Recognition of an SCP2 domain by a helical minibinder

A protein surface rich in methionine poses a problem of fit. Its flexible, nonpolar side chains offer area to bury but little to set a partner's orientation, and any charged groups nearby must be paired or left in water. The site considered here, on a bacterial SCP2 domain-containing protein, is of this kind. All structures and binding outcomes described here come from computation, and none has been measured.

Target sequence: MSLESATQAIRAKVGDDSGLNATLKFDMGADGVIVIDGASTPNTVSNTNTDTDCTVGITLDNLQAMLDGDLEPATGFMAGKLKVSGDMGVAMRLQRVI

Starting binder sequence: SESEEKIKRAALFFKEQFPNREDLSEEDREDLKELFKRFVRRNARSPGEKKVLVDISKRFLVLFLDEKEVDAVFEEVLNE

Predicted starting complex, target first:
């Protein structure tokens, strides 16, 4: 999975109003970032590394698995595959978006 | 089990993130319920393990939710 492919998949799931009502960054380290601006209407998704309300550290491979339905977000979090910093309430909303 | 340990670890994490019950908004409480429900539903390997995972989850969730609210969370899962 490429960063671009994962970004497109996330954009499709987010739509115009994901219900996130905040900003969240998927941080894959050297593989880049995917930033969801769920605070603006319409919601946007970009690869520009900005400060966000919540940061989710995750490998690109695990993000791919999550987007493909092979790894449920709740399972990923409990397994330690999602490393959350910032607003944990925002992180929990991913269950409703992804 | 591995799933038991994951629930216990998550429980400790949430105690650290939300040391007081009032630190959780209504929306956060609903999301917390869904998080544990989905984990149990996805990861219980047997009806027996499901009951164990539900029991552990309930013991944790009563720190934040009323007991009747907690009982309702897993009613659907246990009837699957």
């Amino acid at each position: 999975m490429s960063l671009e492919s994962a970004t497109q998949a996330i954009r499709a799931k987010v739509g115009d109003d994901s219900g996130l009502n905040a900003t969240l960054k998927f941080d894959m380290g050297a593989d880049g970032v995917i930033v969801i601006d769920g605070a603006s209407t319409p919601n946007t998704v970009s690869n520009t590394n900005t400060d966000t309300d919540c940061t989710v550290g995750i490998t690109l491979d695990n993000l791919q698995a999550m987007l493909d339905g092979d790894l449920e977000p709740a399972t990923g979090f409990m397994a330690g595959k999602l490393k959350v910093s910032g607003d944990m309430g925002v992180a929990m909303r991913l269950q409703r978006v992804i | 089990s591995e799933s038991e340990e994951k629930i216990k670890r998550a429980a400790l994490f949430f105690k650290e993130q939300f040391p007081n019950r009032e630190d959780l908004s209504e929306e956060d409480r609903e999301d917390l319920k869904e998080l544990f429900k989905r984990f149990v539903r996805r990861n219980a390997r047997s009806p027996g393990e499901k009951k164990v995972l539900v029991d552990i989850s309930k013991r944790f969730l009563v720190l934040f939710l009323d007991e009747k609210e907690v009982d309702a969370v897993f009613e659907e899962v246990l009837n699957e």

The target's helices present a nonpolar patch of Ala74, Phe77, Met78, Ala79, Met88 and Met92, bordered by Glu72, Thr75, Arg93, Gln95 and Arg96. The 80-residue binder covers it mainly with its first and second helices. Each mutant is made from, and compared with, the best binder so far, called the reference.

The first mutant combines Phe36 to Trp with Arg38 to Ser in the second helix, and it scores far below the starting design. In the reference, Phe36 rests on target Met78, while Arg38 lies against target Glu72 and hydrogen bonds to the backbone of target Gln95. The mutant cannot be placed reliably, so crowding by the indole and loss of the arginine's reach are only possible causes.

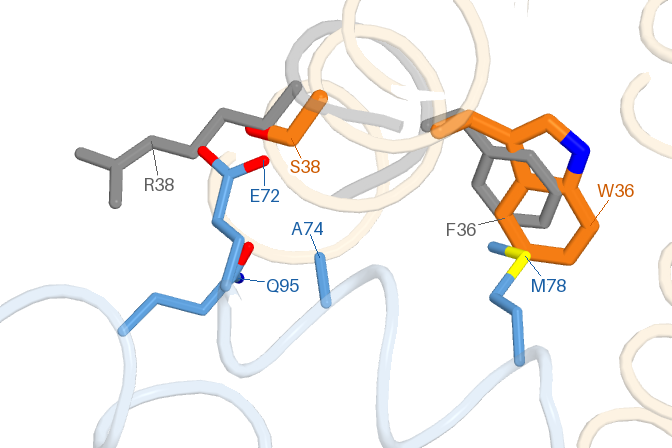
Phe36 to Trp and Arg38 to Ser, with old side chains in gray, new ones in orange, and target Glu72, Ala74, Met78 and Gln95 in blue. Here and below, any dashes link polar atoms that lie close in one sampled model; the discussion ignores those that don't recur across predictions.

With Arg42 to Asp and Asn43 to Val, farther along that helix, predicted affinity rises sharply. Arg42 only grazes the target, whereas Asp42 sits against target Glu72 and takes over the hydrogen bond to target Thr75 from Asn43. Binder Arg38 trades its backbone hydrogen bond for a salt bridge with Glu72. This rearranged polar edge may account for the gain, although neither mutation is tested alone. Both are carried forward.

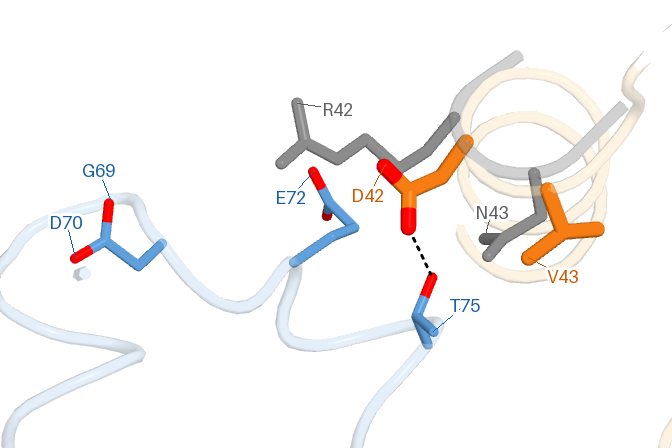
Arg42 to Asp and Asn43 to Val, with target Gly69, Asp70, Glu72 and Thr75.

Lys6 to Thr, Phe13 to Tyr and Phe39 to Val together have a strongly negative predicted effect. In the first helix, Tyr13 preserves the contacts with target Phe77 and Met88, but Thr6 no longer reaches target Ala79. In the second, Val39 loses target Thr75, and Leu35 loses its backbone hydrogen bond to target Gln95. The shorter side chains plausibly cover the patch less well.

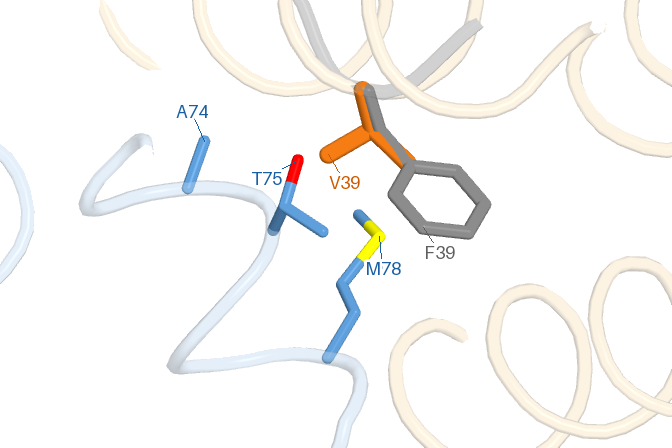
Phe39 to Val, with target Ala74, Thr75 and Met78.

The mutant carrying Lys6 to Glu, Ala10 to Thr and Phe60 to Ala scores above the reference and replaces it. Despite its reversed charge, Glu6 still lies on target Met78 and Ala79. Thr10 reaches target Phe77 as well as Met78, and binder Arg38 recovers its hydrogen bond to the target backbone. Position 60, in the third helix, makes no lasting contact. Fuller packing at position 10 is a reasonable but unproven explanation.

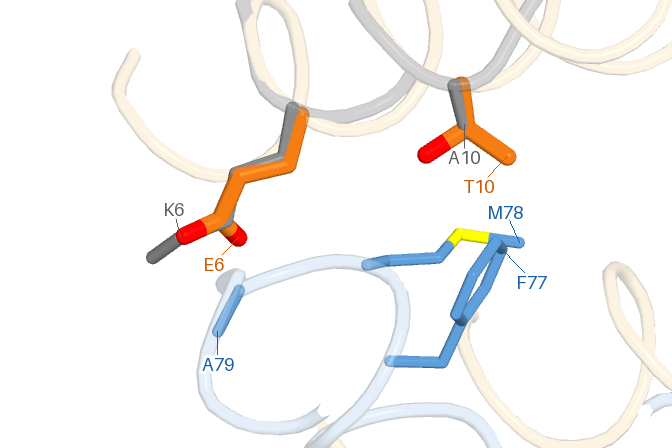
Lys6 to Glu and Ala10 to Thr, with target Phe77, Met78 and Ala79.

Asp28 to Ala with Phe36 to Asn is expected to reduce affinity greatly. The original residues, both in the second helix, touch target Met92 and Met78 respectively, and the mutant has no dependable binding mode. A small polar amide is probably a poor substitute for a phenyl ring against methionine.

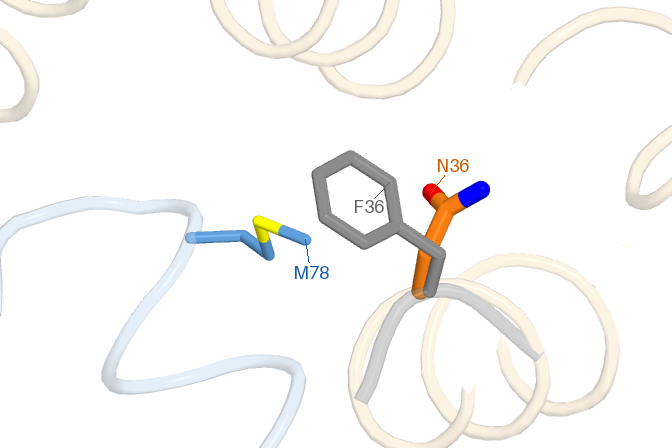
Phe36 to Asn, with target Met78.

For Phe14 to Leu, Asp28 to Leu and Asp66 to Glu, the predicted effect is negative. Leu14 keeps target Phe77 and Met88 but loses Met92, as does binder Phe18. Leu28 still touches that methionine, and loop position 66 stays out of steady contact. Elsewhere contacts are both gained and lost, so no single cause stands out.

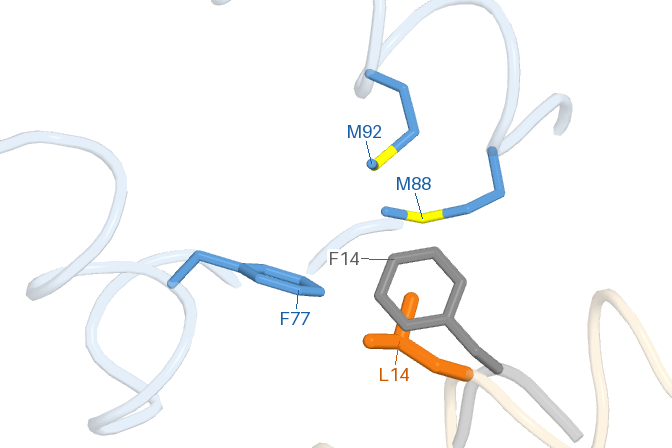
Phe14 to Leu, with target Phe77, Met88 and Met92.

When Phe13 to Gln, Phe14 to Leu and Gln17 to Ala are combined in the first helix, predicted affinity rises, and all three enter the reference. Gln13 lies on target Phe77 and Met88 as the ring did, Leu14 again gives up target Met92, and Ala17 makes a new contact with Met88. Aromatic rings thus appear dispensable at positions 13 and 14. The previous mutant's decline may reflect its other mutations, or the different surroundings of its Leu14.

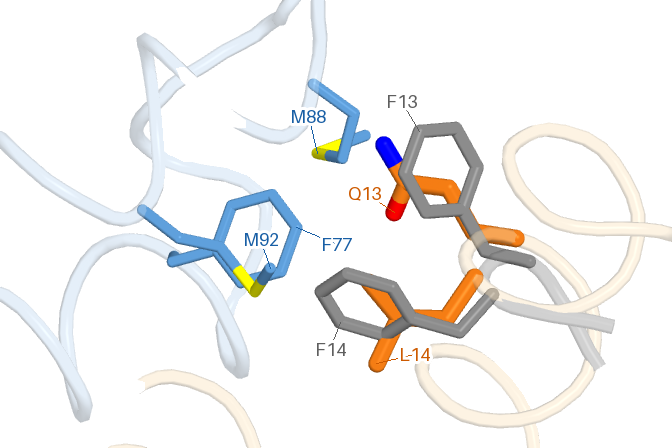
Phe13 to Gln and Phe14 to Leu, with target Phe77, Met88 and Met92.

Glu6 to Ala with Lys51 to Arg leaves predicted affinity essentially unchanged, and the reference stands. Ala6 retains target Met78 but not Ala79, and position 51, in the third helix, has no persistent partner on the target. Binder Leu14 loses target Phe77, while new contacts form with target Arg93 and Gln95. The charge at position 6 seems to matter little.

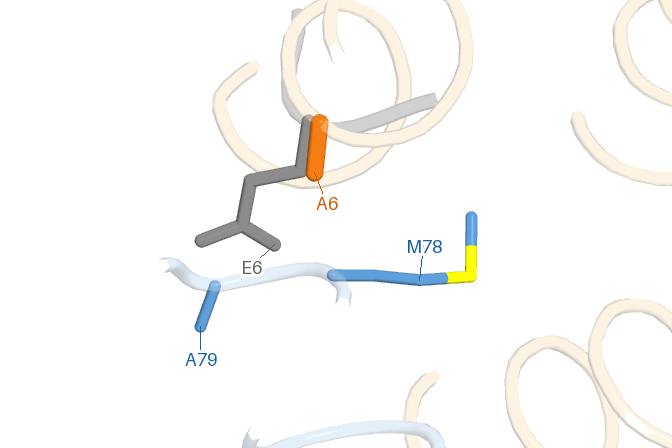
Glu6 to Ala, with target Met78 and Ala79.

Phe36 to Leu, Arg38 to Tyr and Phe39 to His give a mutant that scores far below the reference. It lacks the phenyl rings that meet target Met78 and the positive charge that pairs with target Glu72. Any of these losses could matter, but the modelled complex is too uncertain to distinguish them.

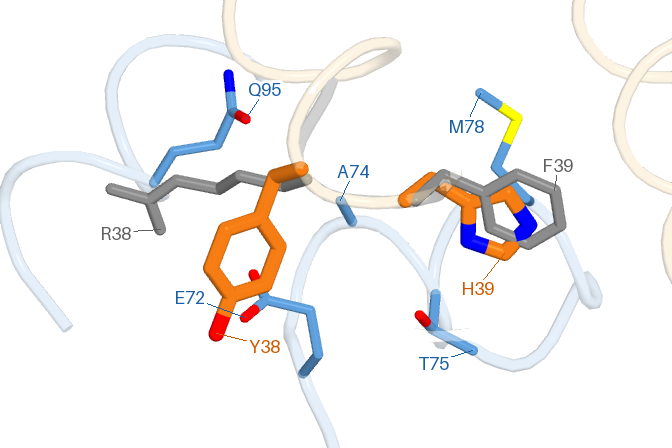
Arg38 to Tyr and Phe39 to His, overlaid on the reference pose, with target Glu72, Thr75, Met78 and Gln95.

Predicted affinity falls steeply with Arg9 to Leu, Leu32 to Ala and Phe36 to Trp. In the reference, Arg9 of the first helix hydrogen bonds to the backbone of target Met78, and Leu32 of the second covers target Met92. A leucine side chain cannot donate that bond, alanine offers less surface, and tryptophan may be too large for the space beside Met78. No trustworthy structure emerges to confirm these inferences.

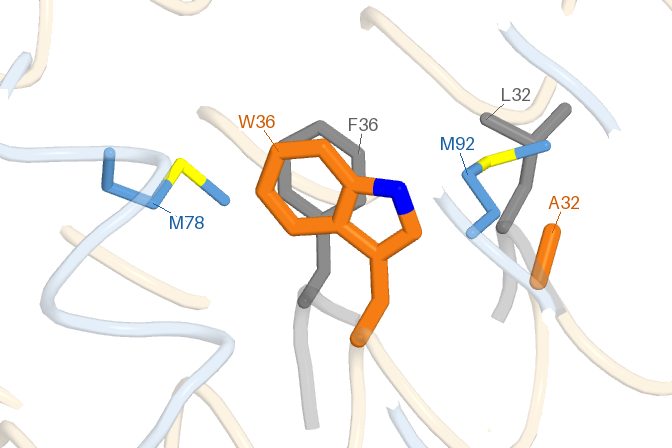
Leu32 to Ala and Phe36 to Trp, overlaid on the reference pose, with target Met78 and Met92.

The combination of Arg9 to Ile, Leu35 to Met and Phe39 to Val is expected to reduce affinity. Ile9 forfeits the hydrogen bond to target Met78, Met35 gains target Met92 but leaves Gln95, and Val39 again misses target Thr75. Binder Gln13 and Leu14 also lose contacts, which suggests that the first helix sits less closely.

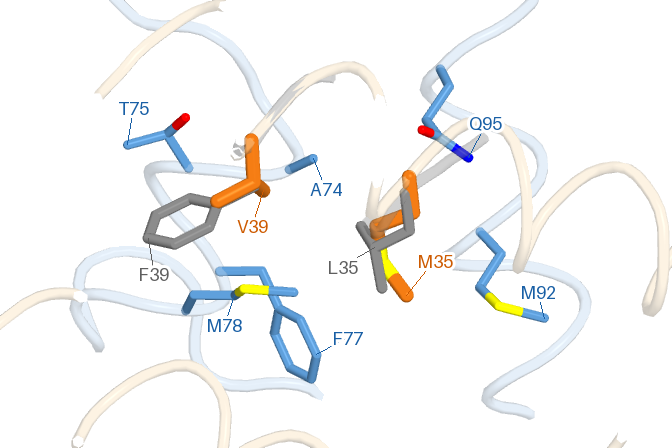
Leu35 to Met and Phe39 to Val, with target Ala74, Thr75, Phe77, Met78, Met92 and Gln95.

A mutant with Glu6 to Ala, Asp42 to Ser and Lys51 to Arg scores below the reference. Since the mutations at positions 6 and 51 are neutral as a pair, the comparison points to Ser42. Yet serine, like aspartate, touches target Glu72 and hydrogen bonds to target Thr75, so the contacts do not explain the preference.

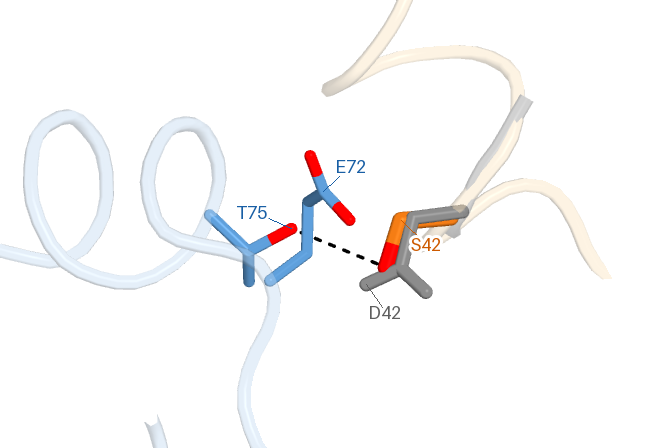
Asp42 to Ser, with target Glu72 and Thr75.

For Thr10 to Leu with Phe36 to Ile, the predicted effect is strongly negative. Leu10 still meets target Phe77 and Met78, but Ile36 scarcely reaches Met78, and binder Gln13 and Leu14 both lose target Met88. The larger leucine may prop the first helix away, while isoleucine may leave a gap where the ring was.

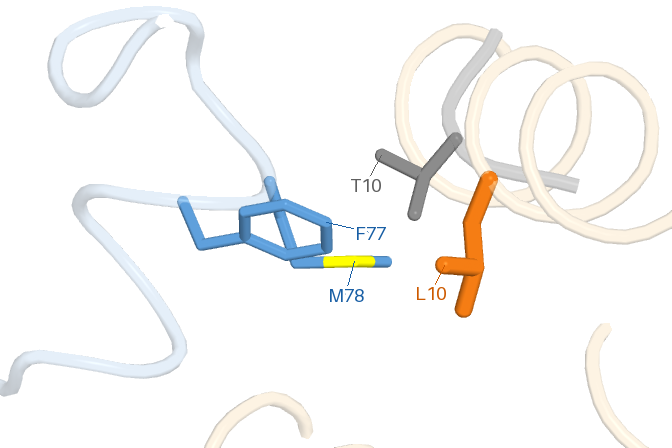
Thr10 to Leu, with target Phe77 and Met78.

Leu14 to Glu and Val43 to Ile make predicted affinity fall sharply, and no convincing complex results. Val43 only brushes target Thr75, whereas Leu14 lies against target Phe77 and Met88. The cost of stripping water from a carboxylate in that nonpolar setting is the likelier cause.

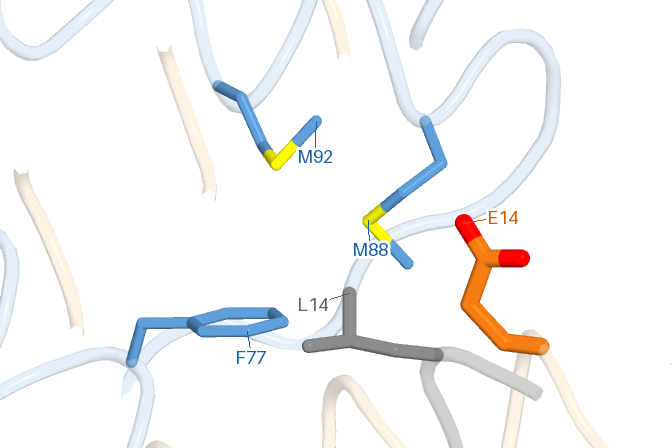
Leu14 to Glu, overlaid on the reference pose, with target Phe77, Met88 and Met92.

Asp31 to Glu with Phe39 to Met scores far below the reference. In the second helix, Asp31 touches target Met92, pairs with target Arg96 and hydrogen bonds through its backbone to target Gln95, while Phe39 covers target Thr75 and Met78. The mutations conserve charge and nonpolar character respectively, so length and shape may be at issue, though the mutant's placement is too doubtful to tell.

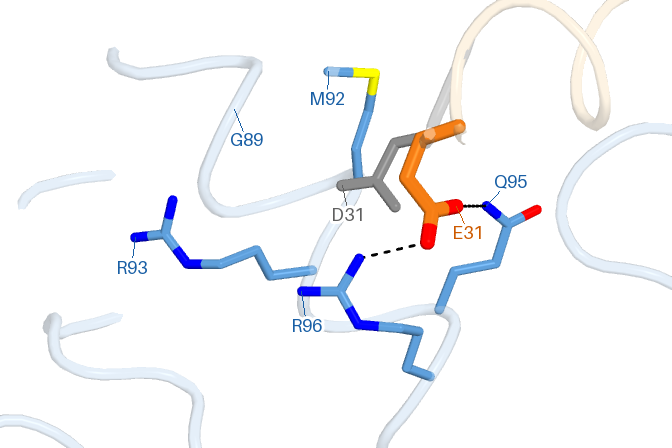
Asp31 to Glu, with target Gly89, Met92, Arg93, Gln95 and Arg96.

Ile7 to Leu, Leu14 to Lys and Val43 to Leu are together expected to reduce affinity greatly, and the binding mode is left unresolved. Ile7 and Val43 make only glancing contact with target Met78 and Thr75 respectively. Lys14, like Glu14 before it, would bring a charge against target Phe77 and Met88, which suggests that neither sign suits this position. Both mutants also enlarge residue 43, however, so a contribution there cannot be excluded.

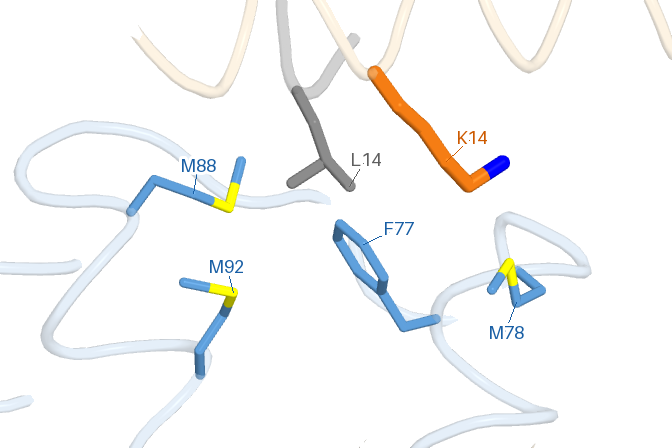
Leu14 to Lys, overlaid on the reference pose, with target Phe77, Met78, Met88 and Met92.

The best design overall carries Lys6 to Glu, Ala10 to Thr, Phe13 to Gln, Phe14 to Leu, Gln17 to Ala, Arg42 to Asp, Asn43 to Val and Phe60 to Ala. It scores far above the starting design, and its interface is predicted with confidence.

Final binder sequence: SESEEEIKRTALQLKEAFPNREDLSEEDREDLKELFKRFVRDVARSPGEKKVLVDISKRALVLFLDEKEVDAVFEEVLNE

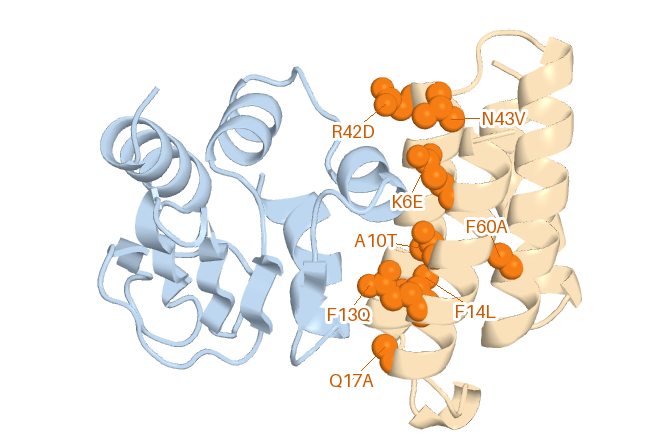
The whole final complex, with the target in pale blue, the binder in pale orange, and side chains that differ from the start as orange spheres.

Against this target, the predictions favor a nonpolar face on the binder's second helix, with Leu32 on target Met92, Leu35 across target Ala74, Phe77 and Met78, and Phe36 and Phe39 on Met78. Every mutant that replaces either phenylalanine scores below its reference, although each carries other mutations too. On the first helix, they favor uncharged side chains of modest size facing target Phe77 and Met88, namely Thr10, Gln13, Leu14 and Ala17, followed by loop residue Phe18 on target Met88 and Met92.

Around this core, the favored design pairs Glu27 with target Arg93 and Arg96, Asp31 with target Arg96, and Arg38 with target Glu72. Arg9 hydrogen bonds to the backbone of target Met78, and Asp42, preferred over serine, to target Thr75. Binder position 6 appears more permissive. The predictions argue against a charge at position 14, against replacing the rings at 36 and 39, and against assuming that a chemically similar residue will fit equally well.